A surface rich in charged and polar side chains poses a chemical problem: water already solvates it well, so a binder must replace the interactions it displaces while covering what nonpolar surface it can find. The site considered here, on a Cro/Cl family transcriptional regulator from Pseudomonadota, mixes glutamates, arginines and amides with a few hydrophobic residues across helices and loops.

Target sequence: MKELIAYLNQLEPDQRVDFCTRCGTSVGYIRKASSIGQRLGESLCINIERESNQLIRCETLRPDVDWGYIRNTAA

The binder is a nanobody (VHH), with this starting sequence: QVQLQESGGGLVQPGSSLRLSCAASGFTFDKYFMHWVRQAPGKGPEWVSSIMGVGDLSNYATSVKGRFSISRDNPSKTLYLQMNSLRPEDSAVYYCAASKAITRYDRYGSFDYRGQGTQVTVSS

Modelled complex:
């Protein structure tokens, strides 16, 4: 979450909105989830990785999920 | 006036290492995501690596992961690419690029700024 917040803070305000909209979420949701320690859903983590051009990884957002297994066994 | 000046390319043998540098001026370096993109003769541009303006987040193309390391020094406004275990397929012109955002479309050359490039040739 810390890395995602740093990424959002580097973006200009309109780019933050655009990024979050492309992920299917909002800037407000992400900031609140970070503030209260709420975990992001797996689908949202995937969208964040895709839309950040893999700068922000699912493993960083949800280290409790075995993403390595999923990546290595998918076709 | 924005300038990105790459250096450090050369002709090396397979398995060798090279370190590329990109000196930046004319913009607020630490507000920009920085990227390396390469283009081999007769091919389209291939994204290599990106790094966030502040903090340590970086990512790599699958073809270079584990061999290349991107870094930046914001005080000196310099971007680096450490290339280890070089292969003939790494031969290309390597470009430094800057953008205010990273999206999946950055791979298609929608960067705000791009340098002139430095040639890397890996052959036996």
């Amino acid at each position: 979450m810390k890395e995602l917040i740093a990424y959002l803070n580097q973006l200009e305000p309109d780019q933050r909105v655009d990024f979050c909209t492309r992920c299917g979420t909002s800037v407000g949701y992400i900031r609140k989830a970070s503030s209260i320690g709420q975990r992001l859903g797996e689908s949202l983590c995937i969208n964040i990785e895709r839309e950040s051009n893999q700068l922000i990884r699912c493993e960083t957002l949800r280290p409790d999920v075995d993403w390595g297994y999923i990546r290595n066994t998918a076709a | 006036q924005v300038q990105l000046q790459e250096s450090g390319g050369g002709l090396v043998q397979p398995g060798s290492s090279l370190r590329l540098s990109c000196a930046a001026s004319g913009f607020t370096f630490d507000k920009y995501f920085m990227h390396w993109v390469r283009q081999a003769p007769g091919k389209g541009p291939e994204w290599v690596s990106s790094i966030m303006g502040v903090g340590d987040l970086s990512n790599y193309a699958t073809s270079v992961k584990g061999r290349f390391s991107i870094s930046r020094d914001n005080p000196s406004k310099t971007l680096y690419l450490q290339m280890n275990s070089l292969r003939p397929e790494d031969s290309a012109v390597y470009y430094c690029a800057a953008s205010k955002a990273i999206t999946r479309y950055d791979r298609y050359g929608s960067f705000d700024y791009r340098g002139q490039g430095t040639q890397v040739t890996v052959s036996s």

All structures and binding outcomes here come from a structure prediction model, and none is measured experimentally. Each chain is numbered sequentially, without an antibody numbering scheme. The starting design, which the model cannot place reliably on the target, is the first point of comparison.

## Design 1: G55L, I102V and T103Y

On this prediction, G55L in CDR2 with I102V and T103Y in CDR3 would make binding stronger. A defined complex emerges, in which binder L55 lies against target helix residues E3 and A6. Binder V102 rests on the target's loop residue N53, which Y103 only grazes. Leucine offers nonpolar surface that glycine lacks, but its contribution cannot be separated from the others. All three mutations are carried forward.

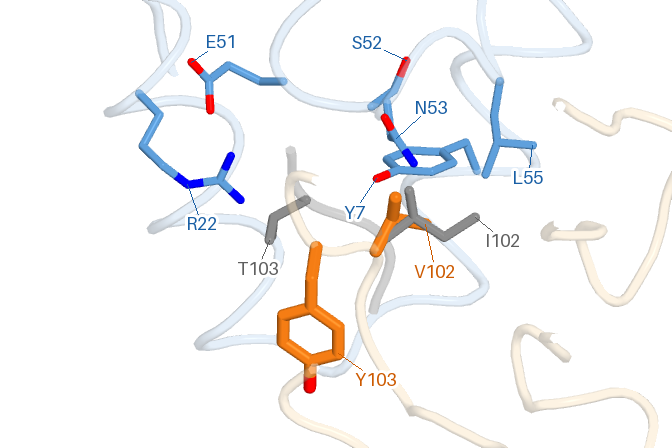
I102V and T103Y near target S52, N53 and L55, with old side chains in gray, new ones in orange and target residues in blue. Only one of the repeated predictions is pictured each time, with dashes for its possible hydrogen bonds; a bond that most other predictions lack is treated as absent in the text.

## Design 2: D56G and R104I

The modeled complex suggests that D56G with R104I tightens binding relative to the best design so far. Position 56 in CDR2 has no lasting target contact before or after. In CDR3, R104 forms a salt bridge with target E51 but sits near the positive target R50, whereas I104 packs against both. Relief from repulsion may outweigh the lost salt bridge, although D56G could also contribute. Both are kept.

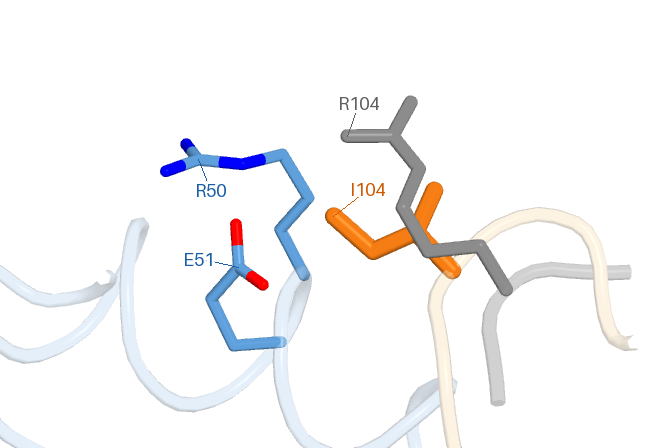
R104I beside target R50 and E51.

## Design 3: L55P

For this binder, L55P in CDR2 is predicted to hinder binding. Leucine covers target E3 and A6, while proline only brushes A6, probably because its ring reaches less far and constrains the loop. Elsewhere, binder V102 gains contact with target Y7 and binder I104 loses target R50. Leucine stays.

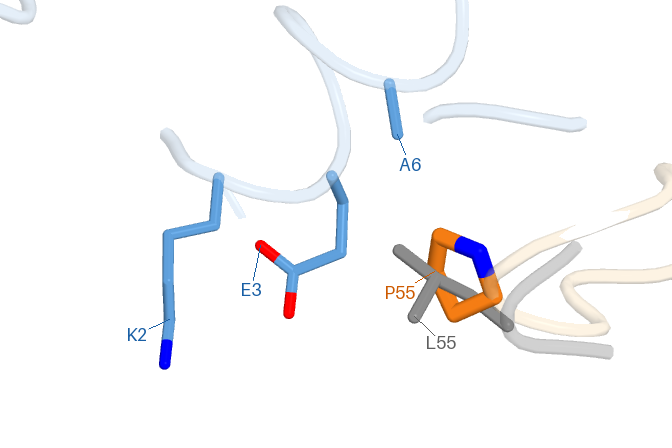
L55P near target K2, E3 and A6.

## Design 4: D30N, F33Y and N59T

Combining D30N and F33Y in CDR1 with N59T in CDR2 would, on this prediction, make binding much weaker, and no reliable complex remains. Beforehand, binder D30 skims target Q10, F33 nestles among target Y7, Q10, L11 and L55, and N59 hydrogen-bonds to the backbone of target N53 while touching Q54. An added hydroxyl may fit poorly at position 33, but any of the three could be responsible. None is kept.

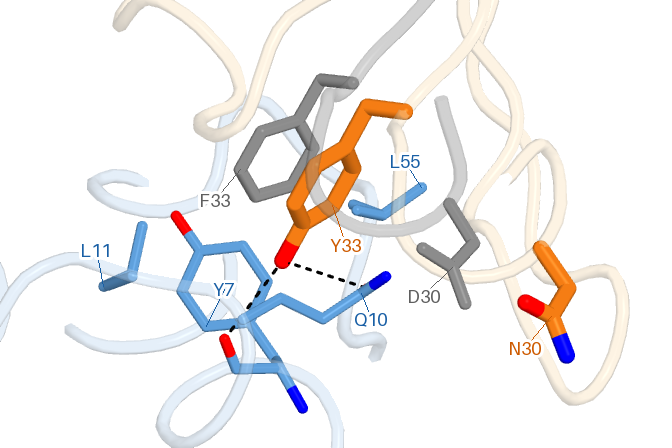
F33Y and D30N with target Y7, Q10, L11 and L55.

## Design 5: N59R

Modeling suggests that N59R alone loosens binding. The compact asparagine reaches the backbone of target N53 and lies against Q54; with arginine, the binder's placement becomes uncertain. A long, charged side chain may be hard to accommodate so close to the target loop. The mutation is dropped.

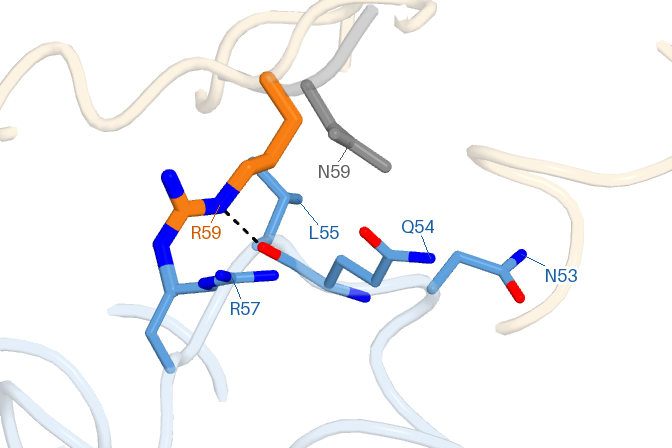
N59R near target N53, Q54, L55 and R57.

## Design 6: N59Y

At the same CDR2 position, N59Y is expected to hinder binding severely. The model finds no convincing arrangement to replace asparagine's contacts with target N53 and Q54. Tyrosine can hydrogen-bond, but only at the far end of a rigid ring, so size is again a plausible obstacle. It is not adopted.

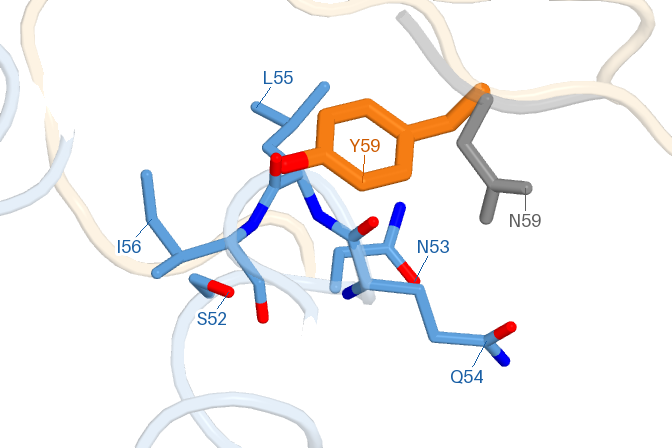
N59Y laid onto the earlier design's pose, beside target residues S52 to I56.

## Design 7: M52H and L55M

On this prediction, M52H with L55M in CDR2 would make binding far weaker. Binder M52 normally lies on target A6 and Y7, and binder L55 on target E3 and A6, but the variant has no dependable position. Polar, rigid histidine may be a poor substitute for flexible methionine against this helix, though neither mutation is tested alone. Both are discarded.

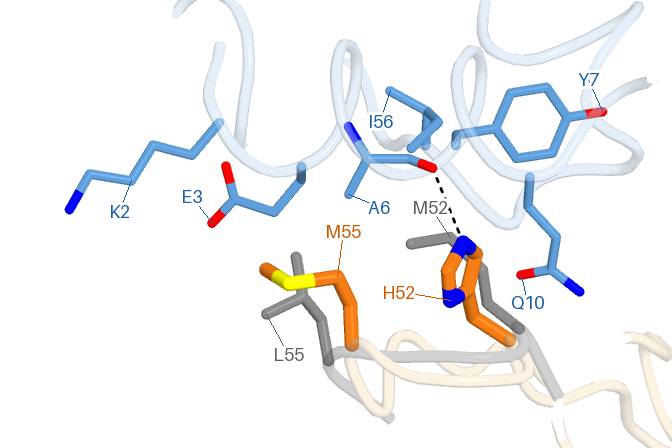
M52H and L55M near target E3, A6, Y7 and Q10.

## Design 8: Y32H and N59I

The model suggests that Y32H in CDR1 with N59I in CDR2 loosens binding, leaving the complex ill defined. Binder Y32 makes a backbone hydrogen bond to target Q10, which histidine could in principle preserve. Isoleucine, however, has no polar side-chain group to offer the backbone of target N53. That loss is a possible cause, and the pair is set aside.

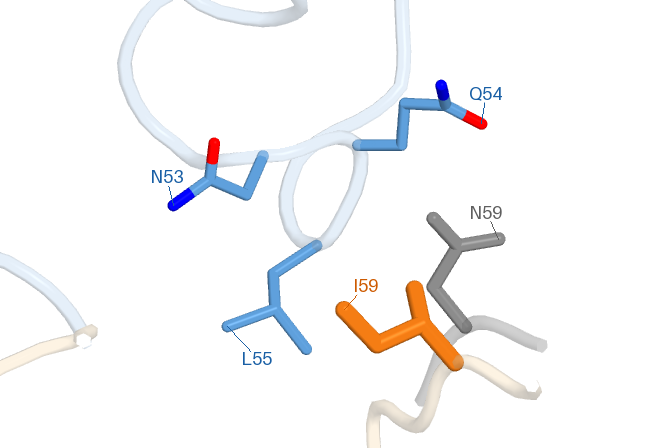
N59I beside target N53, Q54 and L55.

## Design 9: L57W, K100N and I104Y

For this binder, L57W in CDR2 with K100N and I104Y in CDR3 is predicted to hinder binding greatly. In the best design so far, L57 touches target E3, K100 forms a salt bridge with target E12, and I104 meets target R50 and E51. The variant cannot be placed with confidence. Losing the charge pair, adding bulky rings, or both could explain this. None is retained.

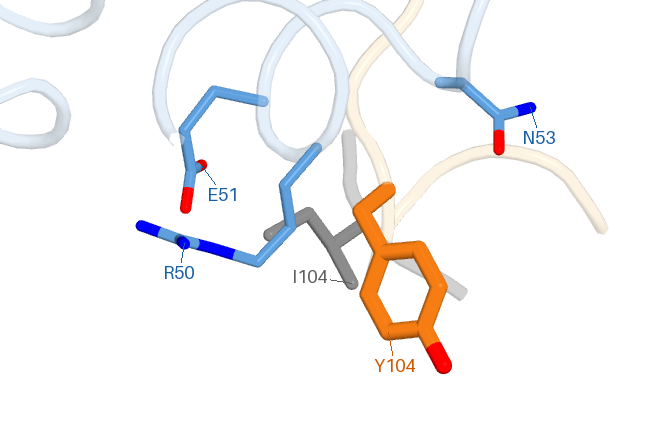
I104Y near target R50, E51 and N53.

## Design 10: N59S

On this prediction, N59S would make binding stronger. Serine preserves both the hydrogen bond to the backbone of target N53 and the packing against Q54. Binder framework residue W47 now meets target N53, while binder K65 comes near the like-charged target R57. A smaller polar side chain may permit a closer approach, consistent with the setbacks from arginine and tyrosine. N59S is carried forward.

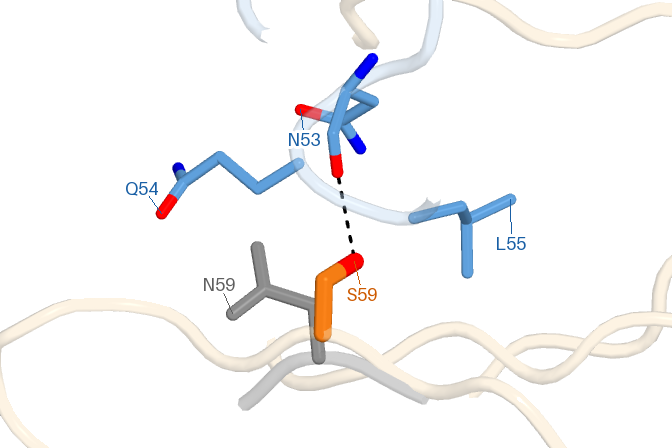
N59S beside target N53, Q54 and L55.

## Design 11: S50G

The modeled complex suggests that S50G in CDR2 loosens binding. Serine lightly touches target N53 and L55, and glycine retains only the latter. Binder K65 gains a hydrogen bond to target Q54, but binder R107 approaches target R22. That repulsion, or a more flexible backbone, may account for the loss. Serine stays.

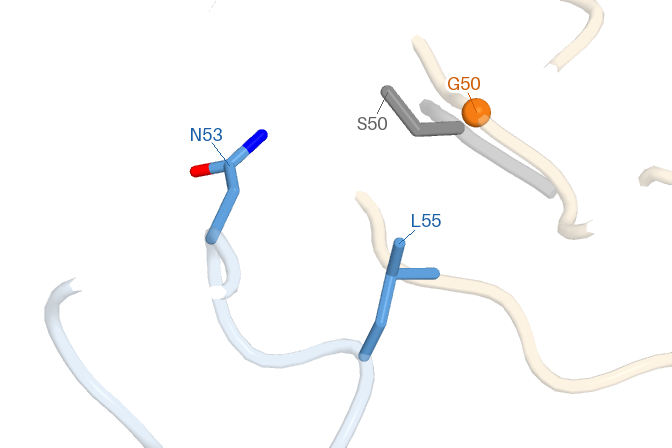
S50G near target N53 and L55.

## Design 12: G53S

For this binder, G53S in CDR2 is predicted to help binding. The backbone hydrogen bond to target Q10 persists, and binder L55 loses its contact with target A6, so the contacts do not explain the gain. Serine may steady the loop, since it allows fewer backbone conformations than glycine. The mutation is kept.

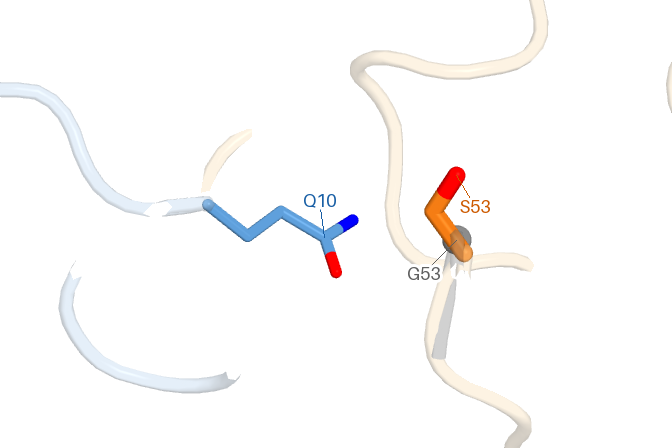
G53S beside target Q10.

## Design 13: Y32L, S58L and S59N

Together, Y32L in CDR1 and S58L and S59N in CDR2 would make predicted binding much weaker, with no trustworthy placement. Before mutation, the backbone of binder Y32 bonds to target Q10, S58 grazes target Q54 and L55, and S59 packs against both while bonding to the target N53 backbone. S59N reverses an earlier gain, but asparagine has supported a defined complex before, so the leucines may add to the damage. All are dropped.

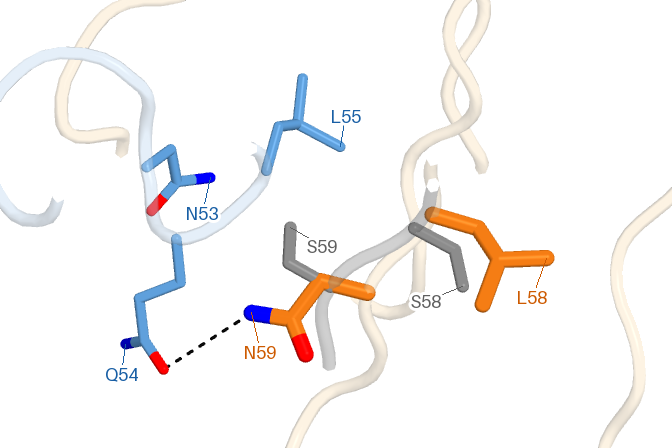
S59N and S58L near target N53, Q54 and L55.

## Design 14: D30N, L57K and V102T

The modeled complex suggests that D30N, L57K and V102T, one in each CDR, loosen binding sharply. Binder position 30 still skims target Q10 and position 57 still lies on target E3, while position 102 shifts from target N53 to target L55. Placing a hydroxyl near leucine may be costly, but these modest changes do not readily explain so large a loss. None is carried forward.

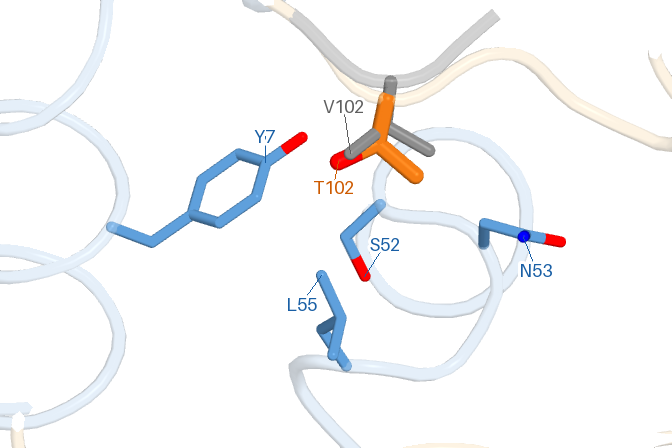
V102T among target Y7, S52, N53 and L55.

## Design 15: D106T

For this binder, D106T in CDR3 is computed to be roughly neutral. Neither residue holds a persistent contact with the target, which probably explains why removing the charge matters little. Aspartate is retained.

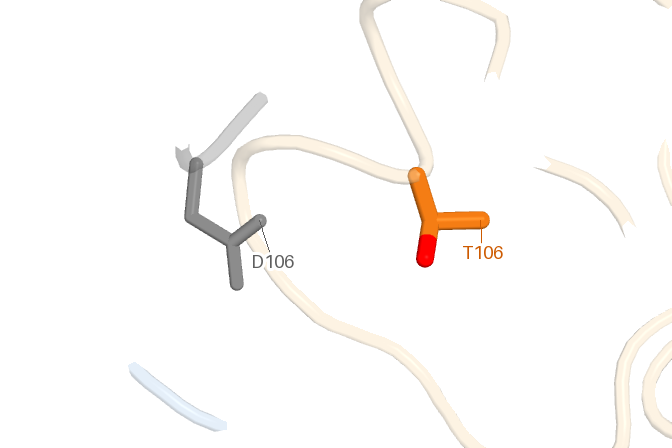
D106T, with the old binder laid onto the new pose and no target residue close enough to draw.

## Design 16: S110E

On this prediction, S110E would leave binding about the same. This CDR3 position stays clear of the target with either side chain, so the added carboxylate presumably remains in water. The best design so far is unchanged.

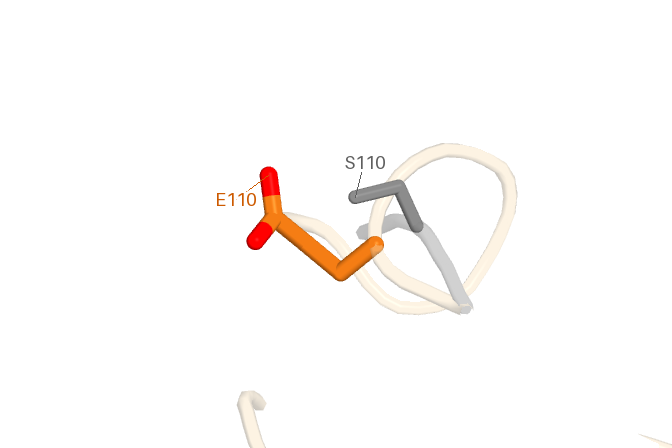
S110E, with no target residue near enough to show.

## Design 17: L57T

The modeled complex suggests that L57T in CDR2 does not appreciably change binding. Leucine's contact with target E3 gives way to threonine's with target L55, which binder M52 now also reaches. The gains and loss may roughly cancel. Leucine stays.

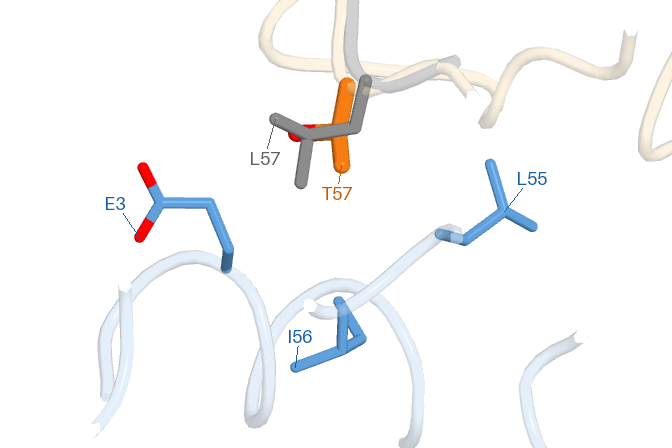
L57T near target E3, L55 and I56.

## Design 18: F33N

For this binder, F33N in CDR1 is predicted to hinder binding severely. Phenylalanine spans target Y7, Q10, L11 and L55, and without it the model settles on no clear complex. Small, polar asparagine probably cannot cover this largely nonpolar patch. Because the mutation stands alone, it points directly to the importance of F33, which is retained.

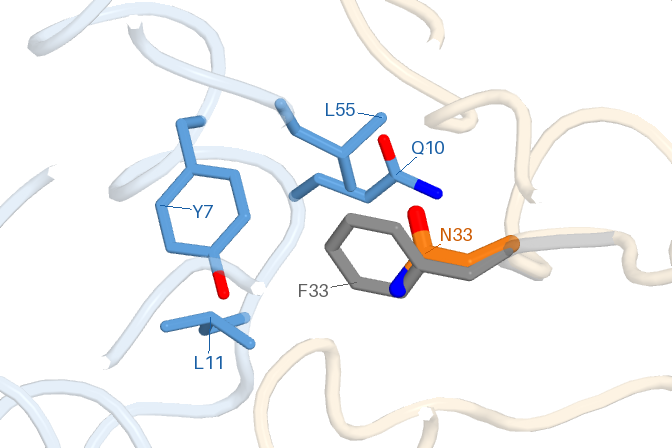
F33N laid onto the earlier design's pose, among target Y7, Q10, L11 and L55.

## Design 19: M52I and V54L

On this prediction, M52I with V54L in CDR2 would make binding far weaker. Binder position 52 keeps target Y7 but trades target A6 for target L55, and position 54 goes from grazing A6 to packing against it. Binder L55 also regains target A6, and binder R107 meets target N53. These added contacts do not explain the loss, though branched isoleucine or the larger leucine might strain the loop. Neither is kept.

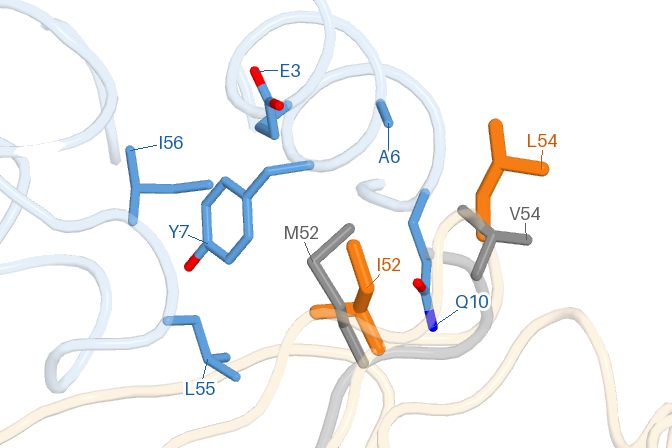
M52I and V54L near target A6, Y7 and L55.

## The resulting binder

Design 12 is the best overall, carrying G53S, G55L, D56G, N59S, I102V, T103Y and R104I. Its predicted binding is far better than that of the starting design, although confidence in the interface is only moderate.

Final sequence: QVQLQESGGGLVQPGSSLRLSCAASGFTFDKYFMHWVRQAPGKGPEWVSSIMSVLGLSSYATSVKGRFSISRDNPSKTLYLQMNSLRPEDSAVYYCAASKAVYIYDRYGSFDYRGQGTQVTVSS

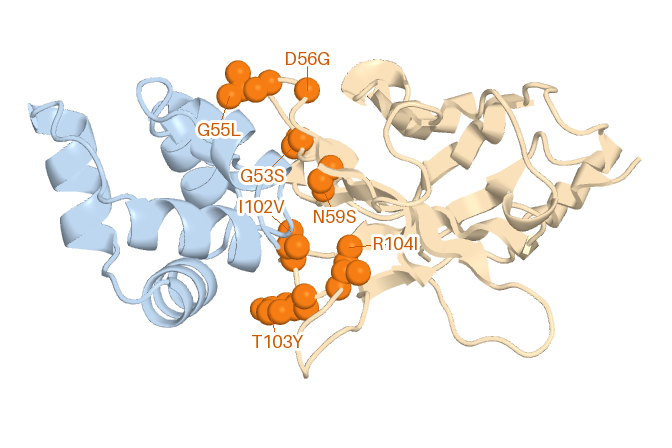
The whole final complex, with the target in pale blue, the binder in pale orange and side chains that differ from the start as orange spheres.

The predictions favor a nonpolar center, with binder F33 covering target Y7, Q10, L11 and L55, and flexible M52 lying on target A6 and Y7. Leucines at binder positions 55 and 57 flank this center at target E3, and position 57 also tolerates threonine. Binder W47 and V102 meet target N53, while A101 rests on target Q15.

Around this packing, the favored design places short-range polar interactions. Binder Y32 and S53 make backbone hydrogen bonds to target Q10, a small serine at 59 bonds to the backbone of target N53, and positive K100 pairs with target E12. Charge changes at binder positions 106 and 110, away from the target, offer little.

The predictions argue against a small polar residue at binder position 33, bulky side chains at 59, proline at 55 and glycine at 50. They also suggest caution in replacing M52, K100 or V102, although that evidence comes only from combined mutations.